The starting design is a 63-residue minibinder that lays its helix against a Brassica glutathione transferase, with strands and loops making contact on either side.

Target sequence: MQPFGQVPVFLDGHLKLIESGAISLYIETVHRSRGTKLLNHKNYKKMGTETMWMYIESFEFDPPASILVWEQTIKPMKGLKADYKVVNETETKLGKVLDVYEERLKNSRFLASNRFTLADLFHLPNIEYLMNTTTKRLFETRPNVHRWVAKITARPAWKKACDAKAWYDKKKN

Starting binder sequence: MPEIIITVGDSPNAFLTVIASLSEKYNVELKPKGNALHVYISDDPDDPDKPTKLVMEPILEEE

This is the structural model for those sequences.
């Protein structure tokens, strides 16, 4: 998408990666012995479930979430007005995704498992933006989704990422 | 330690995801230096001065 420019390029010796999901999976895999384990490398059925929820984020959550971030966060930063017909229609789509999440989270501590994984982590950027918009009501009115959002956004690693972004935004201005 | 270089375009979601992923694995320190944000990774409390340096620079493009 042109307004967001290029994805980051990750270099590790001769390896060049793009796509944040691929980069994050590489980081988890190479450094799997330390820190938070973000993917189950030992139980392949659990890894399968975790990978499935990572793809659900990319193909079901991210498209409507990204449109809402564009209309309600990025457009206003560029001096443009949100198209509230698009916002309302897209909130209906996101609400249906969150209904699936609400049901899943009744029986699962995190989206894909009983511990935080890449499947949860991938939601964080869009959720952070949307919680500063009126769309936050979609998360707050679903009790298990609300609890999940509170848990994942409170992680110290996420605060570090937000601090880096705040510095970047300040330099642009 | 190898130097991991992450360029930052105008894709803040991707940048946020990568930094969060690194921060879940390592003790990440964020230090502004000149015109770039240096991200230092240290997981040795006895040698905190041996970080993997990440350089984040904006890419100037017209939309």

On the helix, binder L16 sits among target P125, W158, A161 and K165, while binder E24 and K25 form salt bridges with target R155 and E28, respectively. Every structure and binding verdict here is predicted from a modelled interface, not measured. Each variant is built on and compared with the baseline, the best design so far, and its mutations are dropped unless stated otherwise.

The S23N/D43E change is predicted to be neutral for binding. N23 keeps serine's packing against target A157 and K160 and adds a hydrogen bond to the A157 backbone, while E43 loses the salt bridge to target R34. Gain and loss may cancel.

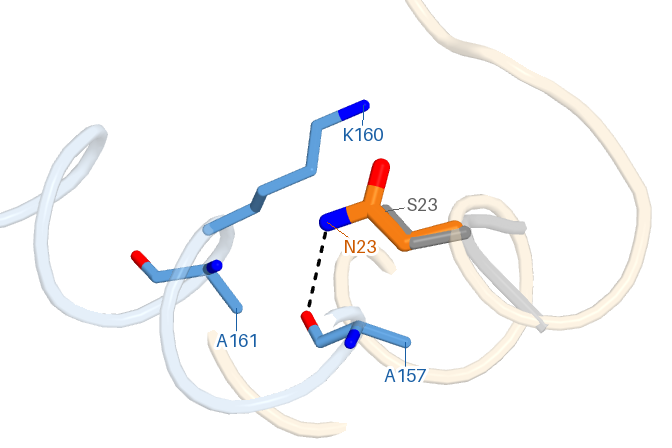
S23N beside target A157, K160 and A161, with the old side chain gray, the new one orange and target residues blue. Here and below, any dashes link polar atoms that lie close in one sampled model; some don't hold up in repeat predictions, and the text doesn't count them.

For I6E/K25R, the predicted verdict is destabilizing for binding. On the first strand, glutamate gives up isoleucine's contact with target P8. R25 retains the salt bridge to target E28 but comes close to target K37, so both lost hydrophobic packing and charge repulsion could contribute.

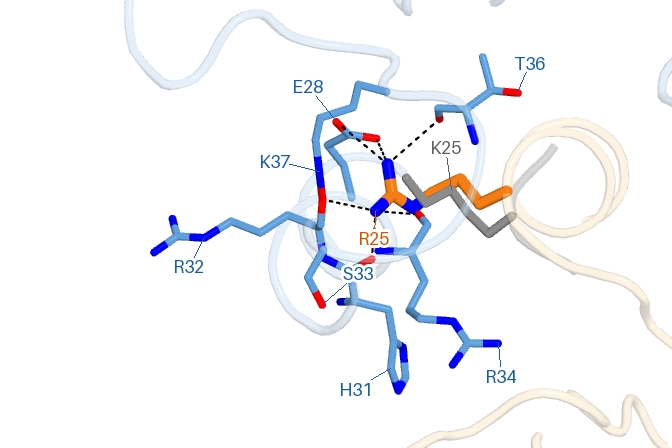
K25R with target E28, H31, R32, R34, T36 and K37.

In the V8L variant, modelled binding is about as strong as in the baseline. This loop position stops touching target Y168, and binder D43 loses its salt bridge, apparently at little net cost.

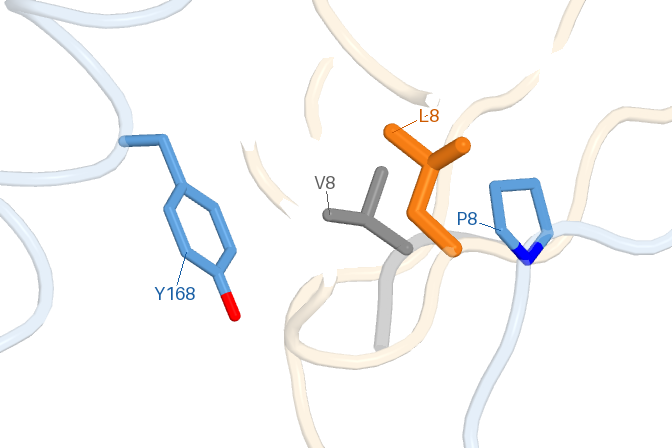
V8L with target P8 and Y168.

K25W/L37F is predicted to be looser than the baseline, although its placement on the target is too uncertain to assign contacts. Tryptophan cannot reproduce lysine's salt bridge to target E28, and phenylalanine adds bulk where leucine meets target A164 and W167. Either explanation is tentative.

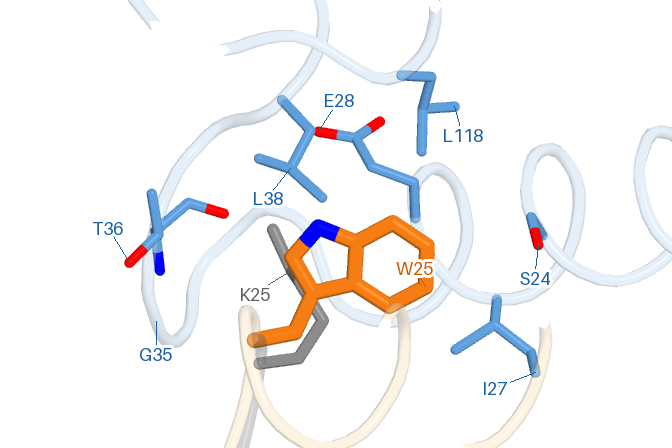
K25W with target S24, I27, E28, T36 and L38.

Relative to the baseline, S23A/E63P makes the predicted interaction stronger, and both mutations are carried forward. A23 still rests against target A157 and K160, position 63 has no lasting contact before or after, and binder D10, P12 and F15 gain contacts with target Y168. Alanine's preference for helices may help, but neither mutation is tested alone.

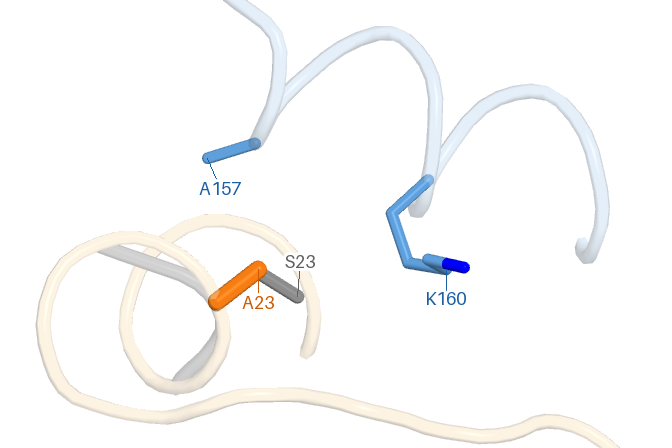
S23A with target A157 and K160.

When T7M is introduced, the modelled complex is weaker. Threonine's hydrogen bond to the target V7 backbone gives way to backbone pairing with target V9. The adjoining binder loop loses hydrogen bonds to target Y168 and a salt bridge to target K78, which may outweigh the new pairing.

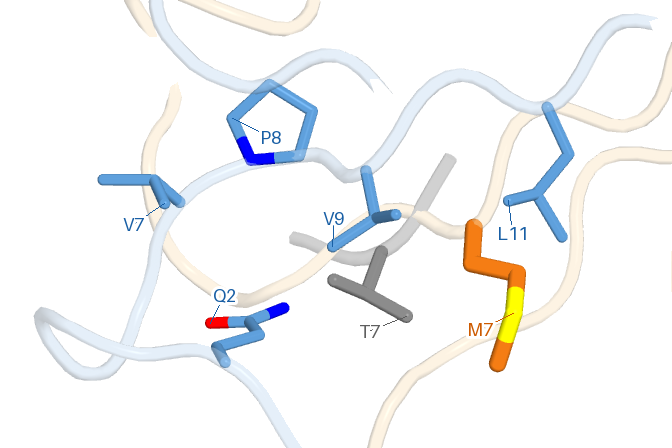
T7M with target Q2, V7, P8, V9 and L11.

The P58F change is predicted to help binding greatly and joins the baseline. Proline on the fourth strand has no stable target contact, and phenylalanine only grazes target W167. Helix contacts also shift, but the contacts alone do not explain so large a gain.

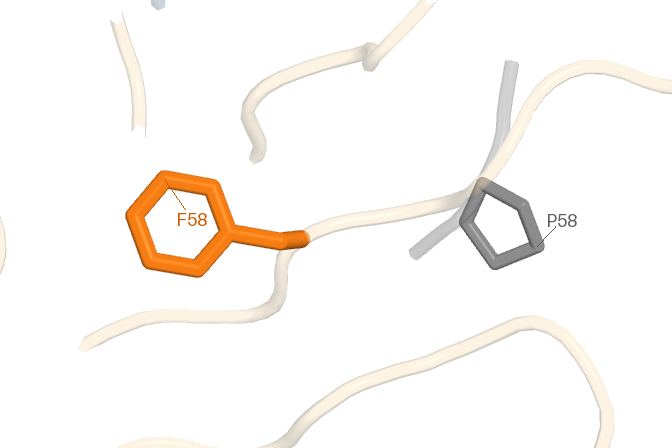
P58F, with the old binder laid onto the new pose and no target residue near enough to draw.

T7E/V8L is computed to be stabilizing for binding, and both mutations are kept. E7 preserves the backbone pairing that threonine now makes with target V9 and adds packing against target L11, while L8, like valine, meets target Y168. The earlier neutral result for V8L points toward E7, although the baseline has since changed.

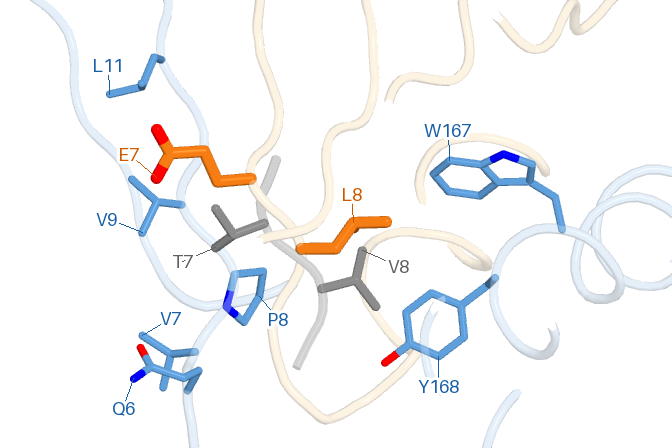
T7E/V8L with target Q6, V9, L11, W167 and Y168.

In the I5F/L37I variant, predicted binding is much weaker than in the baseline. F5 keeps the backbone pairing with target L11, and I37 touches target Y168 as well as W167. These local contacts do not explain the drop, which may instead reflect binder G9 losing its hydrogen bonds to target Y168 and K172.

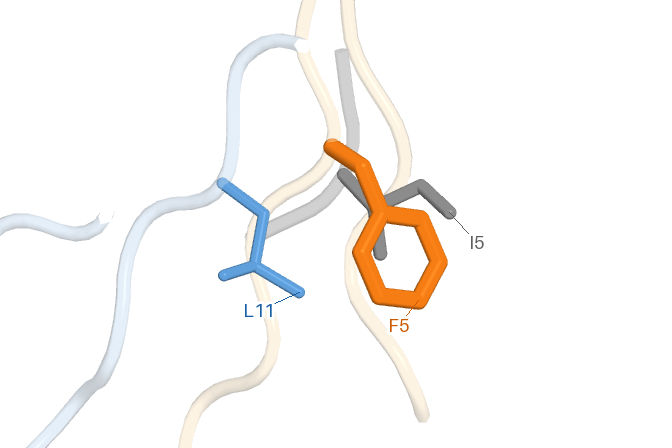
I5F with target L11.

L37Q/D43N is expected to be far looser than the baseline. Glutamine on the third strand gives up leucine's packing against target W167, and asparagine loses the salt bridge to target R34. A neutral amide plausibly substitutes poorly for both a hydrophobic side chain and a charged one.

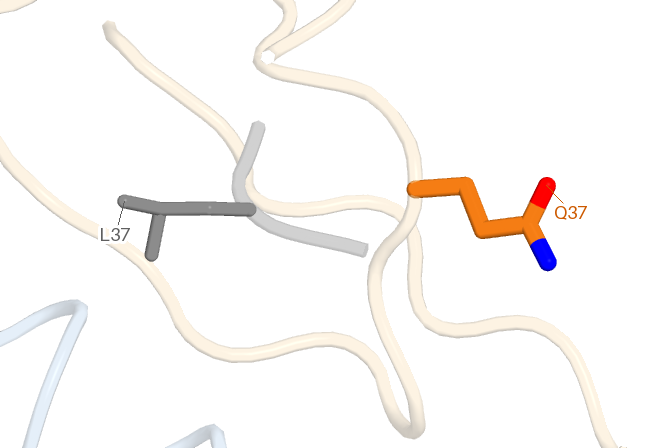
L37Q, with the old binder laid onto the new pose and no target residue within drawing range.

Relative to the baseline, I6V/F58Y weakens the computed interaction. Position 6 trades target F10 for P8, while Y58 keeps target W167 and adds Y168. The first strand loses its backbone pairing with target V9 and L11, a likely cost that cannot be assigned to either mutation alone.

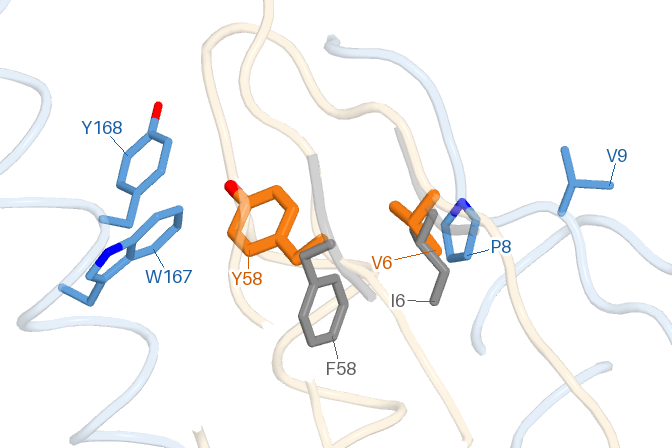
I6V/F58Y with target P8, V9, W167 and Y168, the old binder laid onto the new pose.

When L16A/L60R is introduced, the predicted complex is much weaker. Alanine still reaches target W158 and K165 but no longer P125 or A161. R60 hydrogen-bonds to the target W167 backbone but loses leucine's packing against target K171 and K172. An underfilled pocket and a positive charge near lysines are both plausible causes.

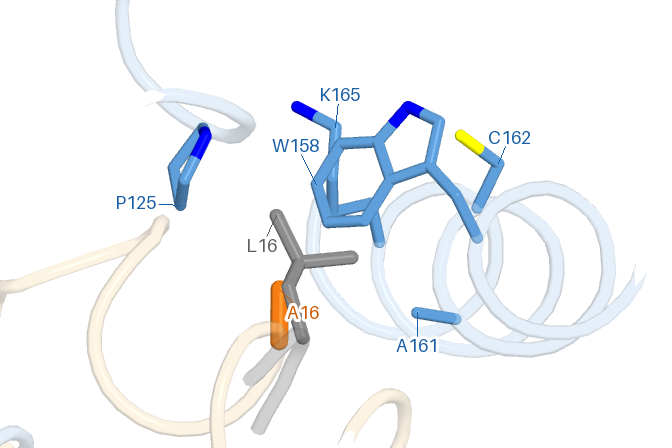
L16A with target P125, W158, A161, C162 and K165.

The A14N/A23L change is predicted to hurt binding severely. Both helix positions keep their partners, with N14 adding a hydrogen bond to target S20 and L23 reaching target A161. The larger side chains may shift how the binder sits, since its E7, G9 and D10 all lose contacts.

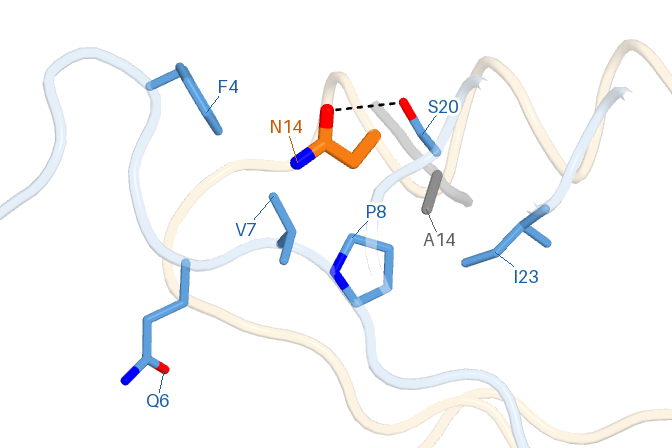
A14N with target Q6, V7, P8, S20 and I23.

For N35H, the computed verdict is strongly destabilizing for binding. Asparagine in this loop hydrogen-bonds to target K171, whereas histidine finds no stable partner. Binder G9 also loses its bonds to target Y168 and K172, suggesting a wider loosening along that target helix.

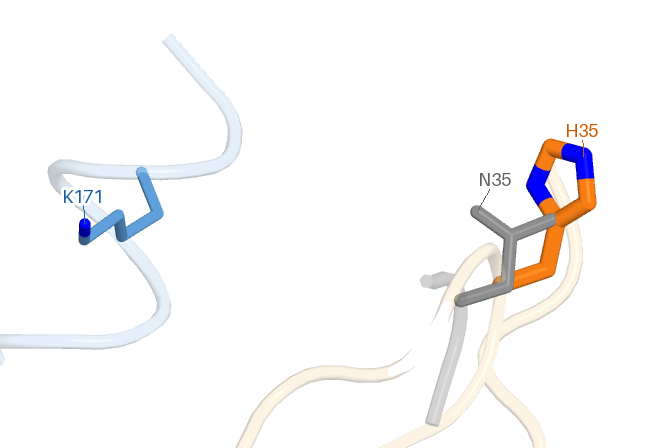
N35H with target K171.

In the G9L/L22Y variant, modelled binding is far weaker than in the baseline. Glycine's backbone hydrogen bonds to target Y168 and K172 give way to glancing contact, while Y22 keeps leucine's partners, target I27 and H31. The loop may need glycine's small size and flexibility, though a cost from Y22 is not excluded.

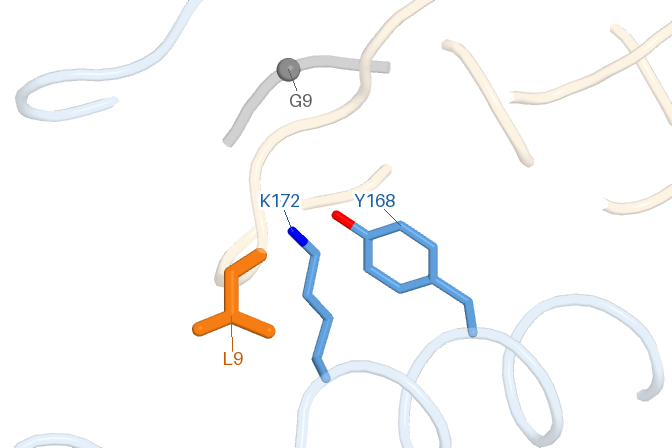
G9L with target Y168 and K172, the old binder laid onto the new pose.

S11M/F15R is predicted to be much looser than the baseline. M11 exchanges a backbone hydrogen bond to target Y168 for packing against target V7. F15 lies against target A164, W167 and Y168, whereas arginine merely brushes Y168, probably a poor match for this largely aromatic surface.

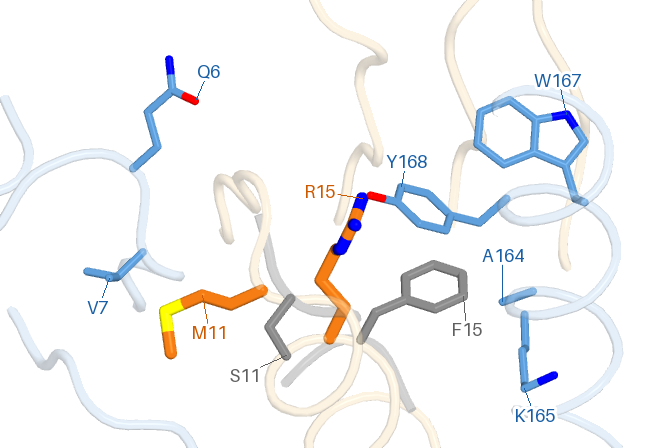
S11M/F15R with target V7, A164, K165, W167 and Y168.

Relative to the baseline, A23Q/D43E makes the predicted interaction far weaker. Q23 keeps alanine's contacts with target A157 and K160, and E43 replaces the salt bridge to target R34 with a backbone hydrogen bond. Because D43E is tolerated alongside S23N in the starting design, glutamine's bulk is a suspect, but the backgrounds differ.

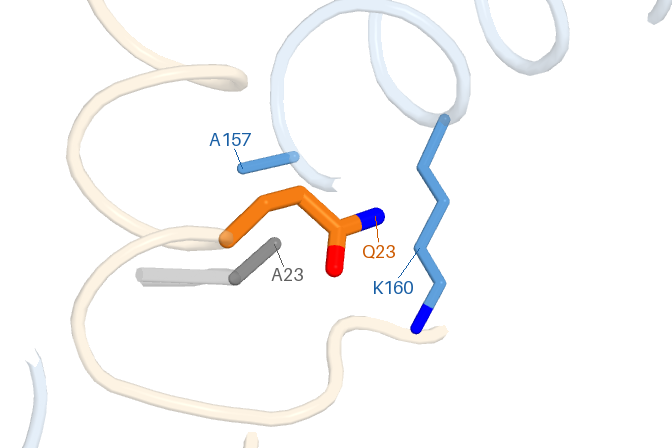
A23Q with target A157 and K160.

When E24I/L60F is introduced, the computed complex is much weaker. Isoleucine retains packing against target L38, F116 and A157 but loses the hydrogen bonds to target T36 and the salt bridge to target R155. F60 keeps all of leucine's partners, so the lost polar network is the likelier cause.

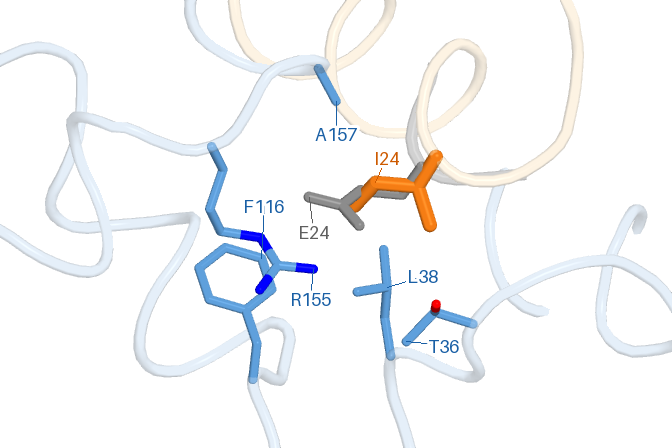
E24I with target T36, L38, F116, R155 and A157.

The best design overall carries T7E/V8L/S23A/P58F/E63P. It is predicted to bind far better than the starting design, and its interface is modelled with confidence.

Final binder sequence: MPEIIIELGDSPNAFLTVIASLAEKYNVELKPKGNALHVYISDDPDDPDKPTKLVMEFILEEP

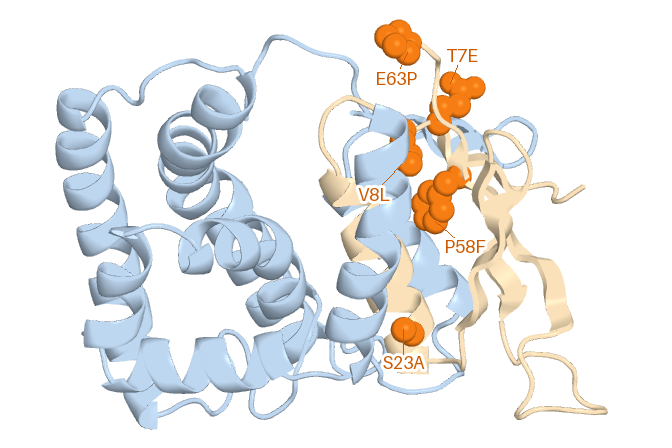
The whole final complex, with the target pale blue, the binder pale orange and side chains that differ from the start as orange spheres.

Against this target, the predictions favor a helix with substantial hydrophobic side chains at binder F15 and L16, facing the target surface around P125, W158, W167 and Y168, and small ones at binder A14 and A23. At the helix end and beyond, they favor complementary charges: binder E24 for target R155, binder K25 for target E28 and, less certainly, binder D43 for target R34.

They also favor covering target W167 with nonpolar binder L37, F58 and L60, while binder G9 and N35 hydrogen-bond to the same target helix. The first strand does best paired with target V9 and L11, with isoleucine at binder position 6 and glutamate at 7. Many sharply weaker variants lose E7 packing or G9 hydrogen bonds even when mutated elsewhere, so these contacts deserve checking after any change.

Although paired mutations leave individual causes uncertain, the predictions argue against enlarging binder positions 9, 14 and 23, shrinking L16, replacing N35, putting polar or charged groups at hydrophobic contacts, and exchanging E24 or K25 for hydrophobic bulk.